# Fitting a helical minibinder to a bacterial globin

The target is a globin domain-containing protein from Planctomycetota. Its binding site is largely helical, lined with aliphatic, aromatic and methionine side chains alongside several histidines and charged residues.

Target sequence: MNSTLSAAQADMIKQSFGLLSSQAAEIVDQFYDNLFKAAPGVRSMFPSDMTEQKRHLLSAIKLVVQNADRLHALEAPLNEMGARHVGYGAKPEHYPVVRDTLLATLAEIAGNAWTDEIQAAWTEALNLVAAAMLRGAEGQKRLAA

The binder has 71 residues and three helices.

Starting sequence: SSFFDHMSKYLSPDAAREMRRMMRELDELEEEEEEDGDGGSEERRDRRLALLLAIAFFIIVNALNHAFSNQ

All structures and binding effects described here come from computation rather than experiment. Each round modifies the working design, the best so far, and is compared with it.

## Round 1: Y10F

Y10F is predicted to leave binding about the same and is not kept. Either ring in the binder's first helix rests against target Ser44 and Met45, suggesting that the hydroxyl adds little.

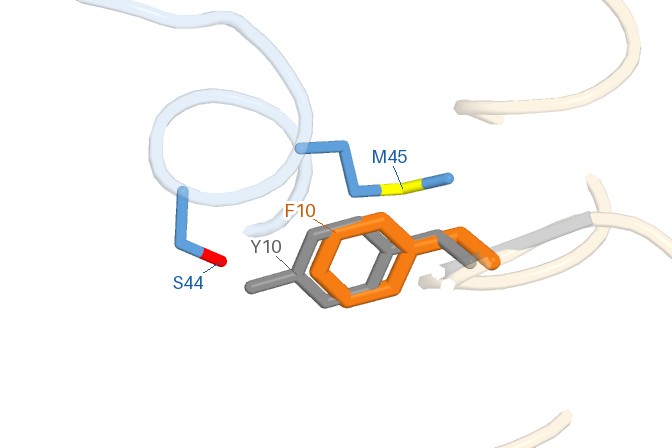
Y10F beside target Ser44 and Met45, with the old side chain gray, the new one orange and target residues blue. Only one of the repeated predictions is pictured each time, with dashes for its possible hydrogen bonds; the discussion ignores those that don't recur across predictions.

## Round 2: R47Q

R47Q makes no appreciable difference to predicted binding, so arginine stays. In the third helix, binder Arg47 forms a salt bridge with target Glu80 but also lies near the target's positive Arg84. Glutamine makes no steady contact, and the lost attraction and relieved repulsion may cancel.

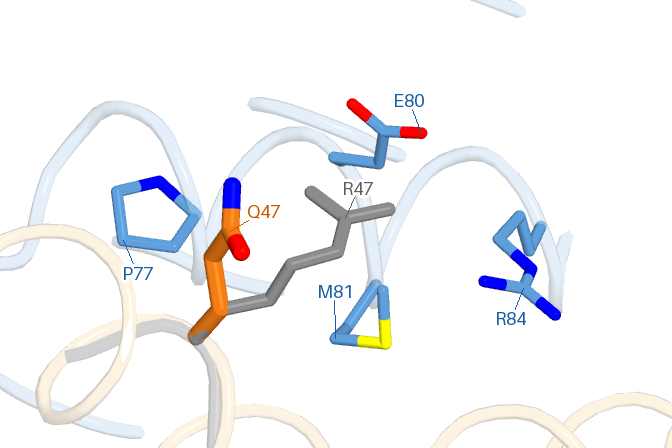
R47Q with target Pro77, Glu80, Met81 and Arg84.

## Round 3: E18G

With E18G, predicted binding holds level, and the change is set aside. Binder Glu18, in the second helix, pairs with target Arg84, whereas glycine only grazes target Tyr88. That salt bridge appears dispensable.

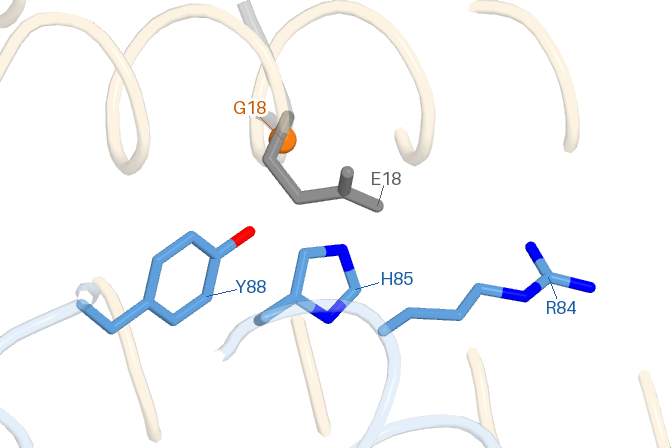
E18G with target Arg84, His85 and Tyr88.

## Round 4: M23Y/A56I

M23Y/A56I is predicted to boost binding, and both changes enter the working design. In the second helix, binder Met23 scarcely reaches target Glu52, while tyrosine hydrogen-bonds to target Gln53 and lies against His56. In the third helix, isoleucine keeps alanine's contact with target Leu57 and offers more nonpolar surface. Either change, or both, could supply the gain.

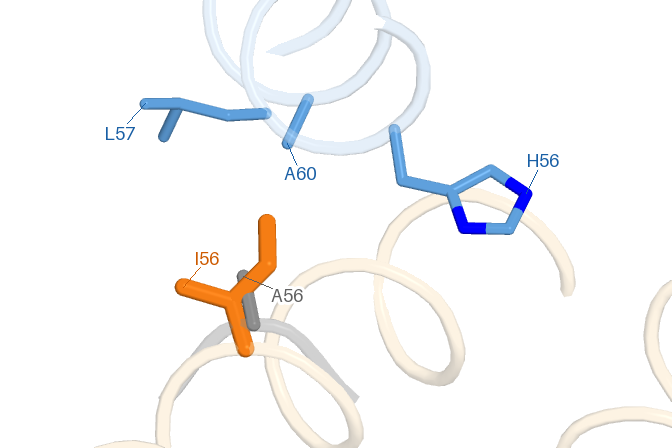
A56I with target His56, Leu57 and Ala60.

## Round 5: I56T

I56T is predicted to diminish binding, so isoleucine remains. Both side chains meet target Leu57, but threonine is smaller and carries a hydroxyl, which probably makes it a poorer partner for leucine.

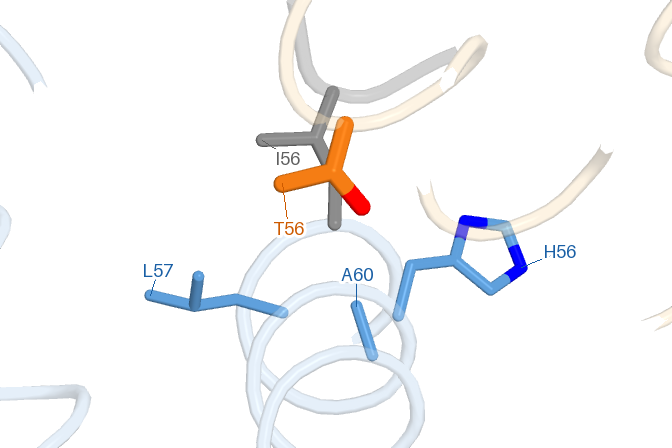
I56T with target His56, Leu57 and Ala60.

## Round 6: A50I

A boost in predicted binding follows A50I, which is carried forward. Binder Ala50, in the third helix, touches target Pro77 and Leu78. Isoleucine also reaches Leu74, plausibly filling this hydrophobic patch more completely. Elsewhere, binder Phe57 gains contact with target Val129 and Ala130.

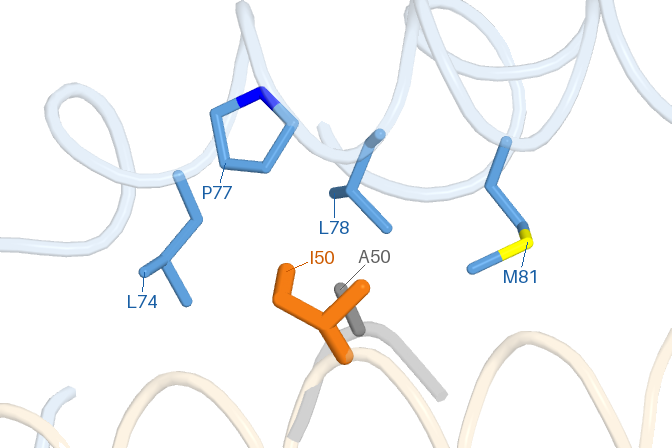
A50I with target Leu74, Pro77, Leu78 and Met81.

## Round 7: I59Q

I59Q diminishes predicted binding and is dropped. Binder Ile59, in the third helix, sits against the ring of target Phe46, while glutamine merely brushes target Gln53. The lost hydrophobic contact is the likely cost.

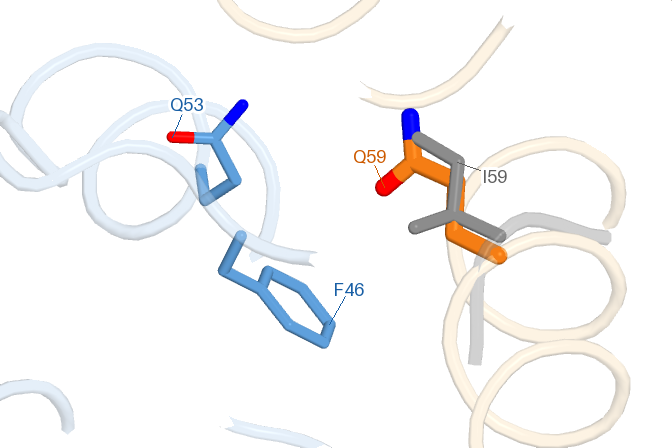
I59Q with target Phe46 and Gln53.

## Round 8: D46Q

Binding is predicted to diminish with D46Q, and aspartate is retained. Binder Asp46, in the third helix, forms a salt bridge with target Arg70 and touches Leu74. Neutral glutamine keeps only the leucine contact, which suggests that the charge pair matters.

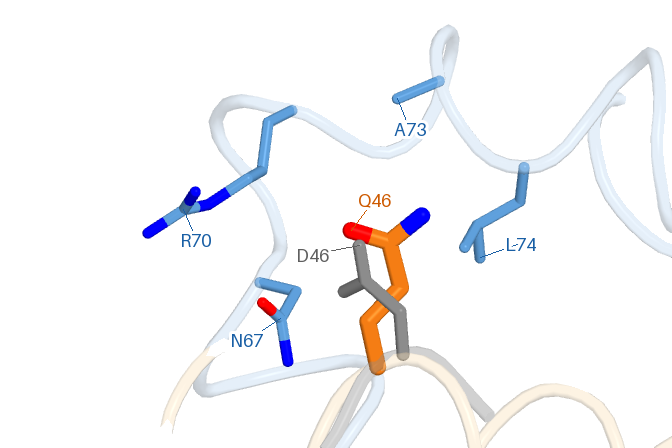
D46Q with target Asn67, Arg70, Ala73 and Leu74.

## Round 9: L52E/F58L

Together, L52E/F58L are predicted to diminish binding, and neither is kept. Both lie in the third helix. Glutamate retains leucine's contacts with target His56, Ser59 and Ala60 and adds a hydrogen bond to His56. Binder Leu58, like phenylalanine, meets target His85 and Tyr88, and it gains a backbone hydrogen bond to His85. Partly burying a charge or losing the aromatic ring may outweigh these bonds, but the effects cannot be separated.

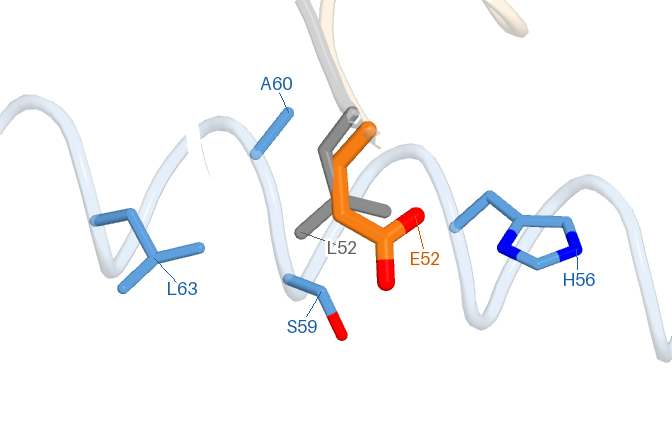
L52E with target His56, Ser59, Ala60 and Leu63.

## Round 10: L49F

L49F is predicted to diminish binding sharply and is discarded. Binder Leu49, in the third helix, lies against target Leu63 and Leu74. Phenylalanine also touches Val64 and Asn67, but its rigid ring may fit poorly and shift the helix. Consistent with this, binder Glu42 loses its packing against target Arg70.

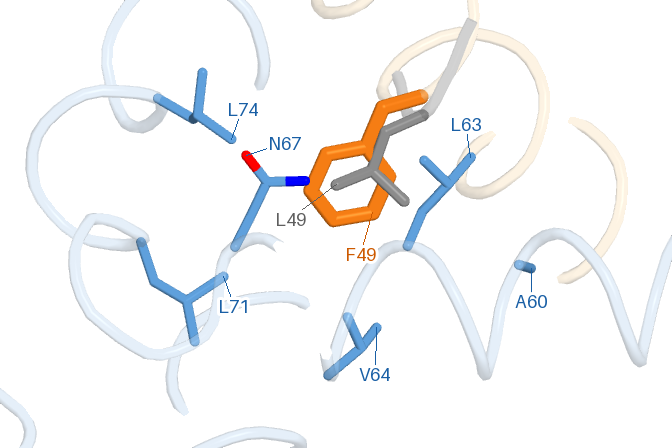
L49F with target Leu63, Val64, Asn67 and Leu74.

## Round 11: R21S

Predicted binding diminishes with R21S, so arginine stays. Binder Arg21, in the second helix, lies near target Arg84, which serine hardly touches. Removing a like charge would ordinarily help, so these local contacts do not explain the result.

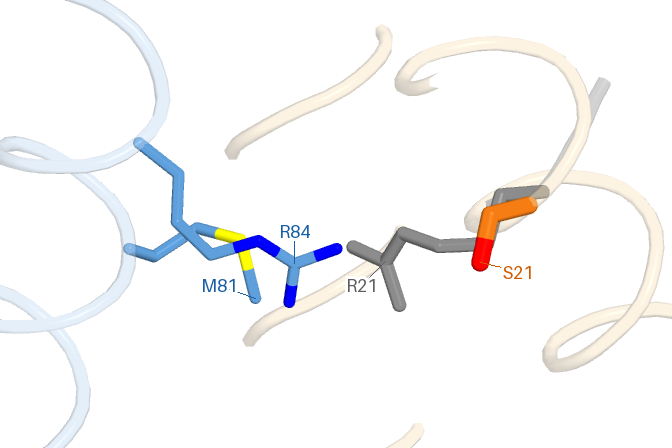
R21S with target Met81 and Arg84.

## Round 12: H66L

H66L is expected to diminish binding and is not adopted. Late in the binder's third helix, both side chains rest on target Met45. The contacts reveal no cause for the loss.

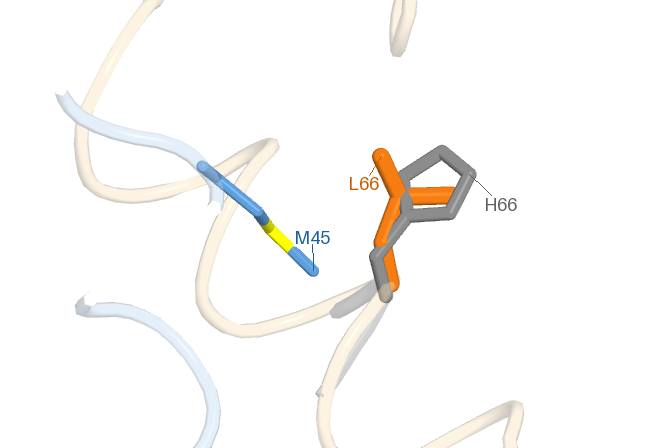
H66L with target Met45.

## Round 13: L64V

L64V greatly diminishes predicted binding, leaving leucine in place. Binder Leu64, in the third helix, contacts target Val42, His94 and Val97. Valine exchanges Val42 for Ala39, while binder Phe57 loses contact with target Val98. A shorter side chain that branches nearer the backbone probably fills this space less well.

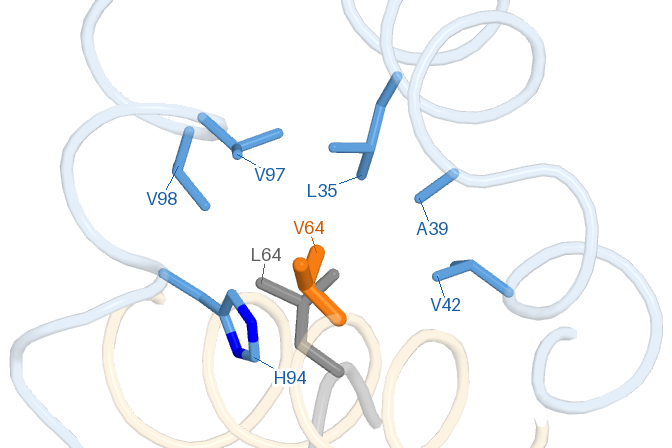
L64V with target Ala39, Val42, His94 and Val97.

## Round 14: R48N/F68Y

R48N/F68Y leaves predicted binding essentially unchanged, and neither change is carried forward. Asparagine settles against target Leu63, which binder Arg48 only skims. At the end of the third helix, tyrosine trades phenylalanine's contact with target His94 for Ala39 and Gly41, hydrogen-bonding to the glycine backbone. These new contacts bring no evident net benefit.

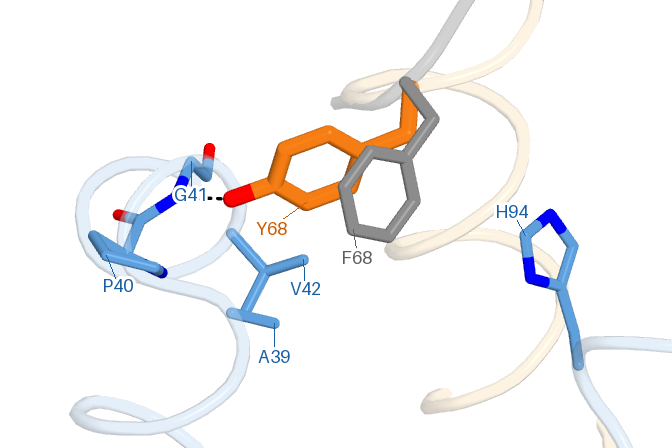
F68Y with target Ala39, Gly41 and His94.

## Round 15: F3R

F3R is predicted to be roughly neutral for binding, so phenylalanine stays. Binder Phe3, in the first helix, lies against target Phe46, Pro47 and Gln53. Arginine instead forms a salt bridge with target Glu52, which may compensate for the lost packing.

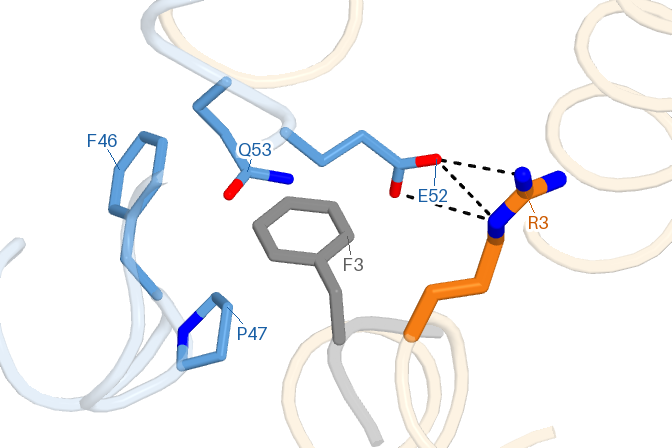
F3R with target Phe46, Pro47, Glu52 and Gln53.

## Round 16: A63F/A67L

Under A63F/A67L, binding is predicted to diminish steeply, and both third-helix alanines are retained. Binder Ala63 nestles against target Val42, Met45 and Phe46, and phenylalanine loses the Met45 contact. Binder Ala67 meets target Gly41 and Val42, whereas leucine meets Ala39 and Val42. Binder His6 and Met7 also lose their packing against target Met45. The added bulk may wedge the surfaces apart, though neither change can be blamed alone.

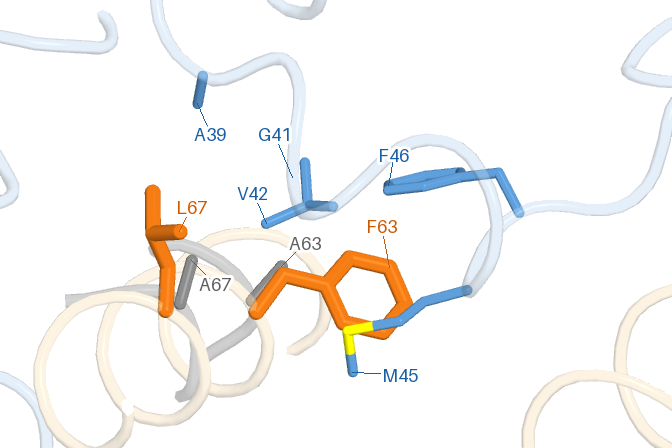
A63F/A67L with target Ala39, Gly41, Val42, Met45 and Phe46.

## Round 17: L52S

L52S is predicted to diminish binding and is dropped. Binder Leu52 spans target His56, Ser59 and Ala60, while serine reaches only Ala60. A preference for a sizeable nonpolar side chain would fit both this result and the earlier pair containing glutamate.

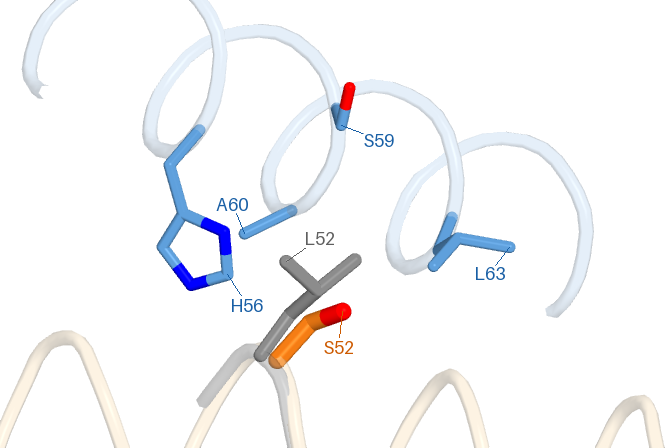
L52S with target His56, Ser59, Ala60 and Leu63.

## Round 18: A54D

A54D is predicted to boost binding and joins the working design. Binder Ala54, in the third helix, touches target Met81. Aspartate preserves that contact and adds a salt bridge with target Arg84 and a backbone hydrogen bond to His85. Gaining a complementary charge while keeping the methionine contact probably accounts for the improvement.

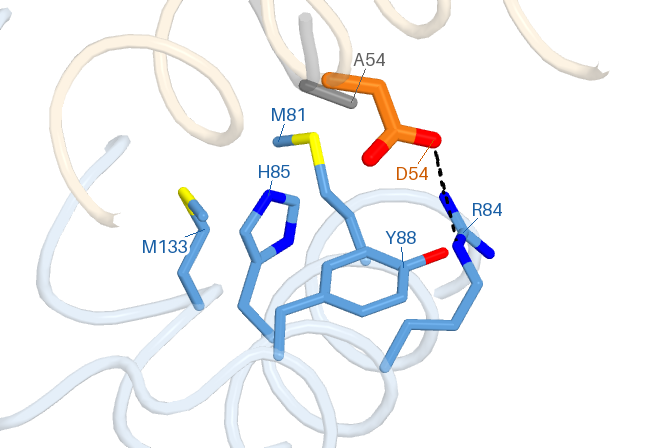
A54D with target Met81, Arg84 and His85.

## The resulting design

The best design overall carries M23Y/A50I/A54D/A56I. Together these changes are predicted to boost binding greatly over the start, and the interface is modelled with confidence.

Final sequence: SSFFDHMSKYLSPDAAREMRRMYRELDELEEEEEEDGDGGSEERRDRRLILLLDIIFFIIVNALNHAFSNQ

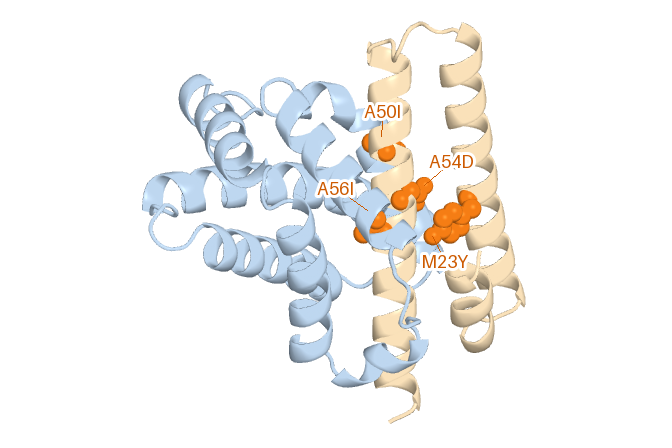
The final complex, with the target pale blue, the binder pale orange and the side chains of M23Y/A50I/A54D/A56I as orange spheres.

## What this target wants from a binder

The predictions favor a closely fitted hydrophobic face on the binder's third helix: leucine at 49, 52 and 64, and isoleucine at 50, 56 and 59. Binder Phe57 and Ile60 also reach hydrophobic target residues, although neither is varied. From the second helix, binder Tyr23 engages target Gln53 and His56, but its benefit is seen only in combination with binder Ile56.

Acidic side chains are favored at binder positions 46 and 54, facing target Arg70 and Arg84 respectively. Placement seems to matter, since the starting salt bridges from binder positions 18 and 47 can each be removed with little predicted effect. Binder Arg21 and His66 fare better than their tested replacements for unclear reasons, while positions 3 and 10 tolerate theirs.

The predictions argue against polar replacements at binder positions 52, 56 and 59. They argue most strongly against nonpolar changes that appear to spoil the fit: phenylalanine at 49, valine at 64, and enlarging the alanines at 63 and 67 together.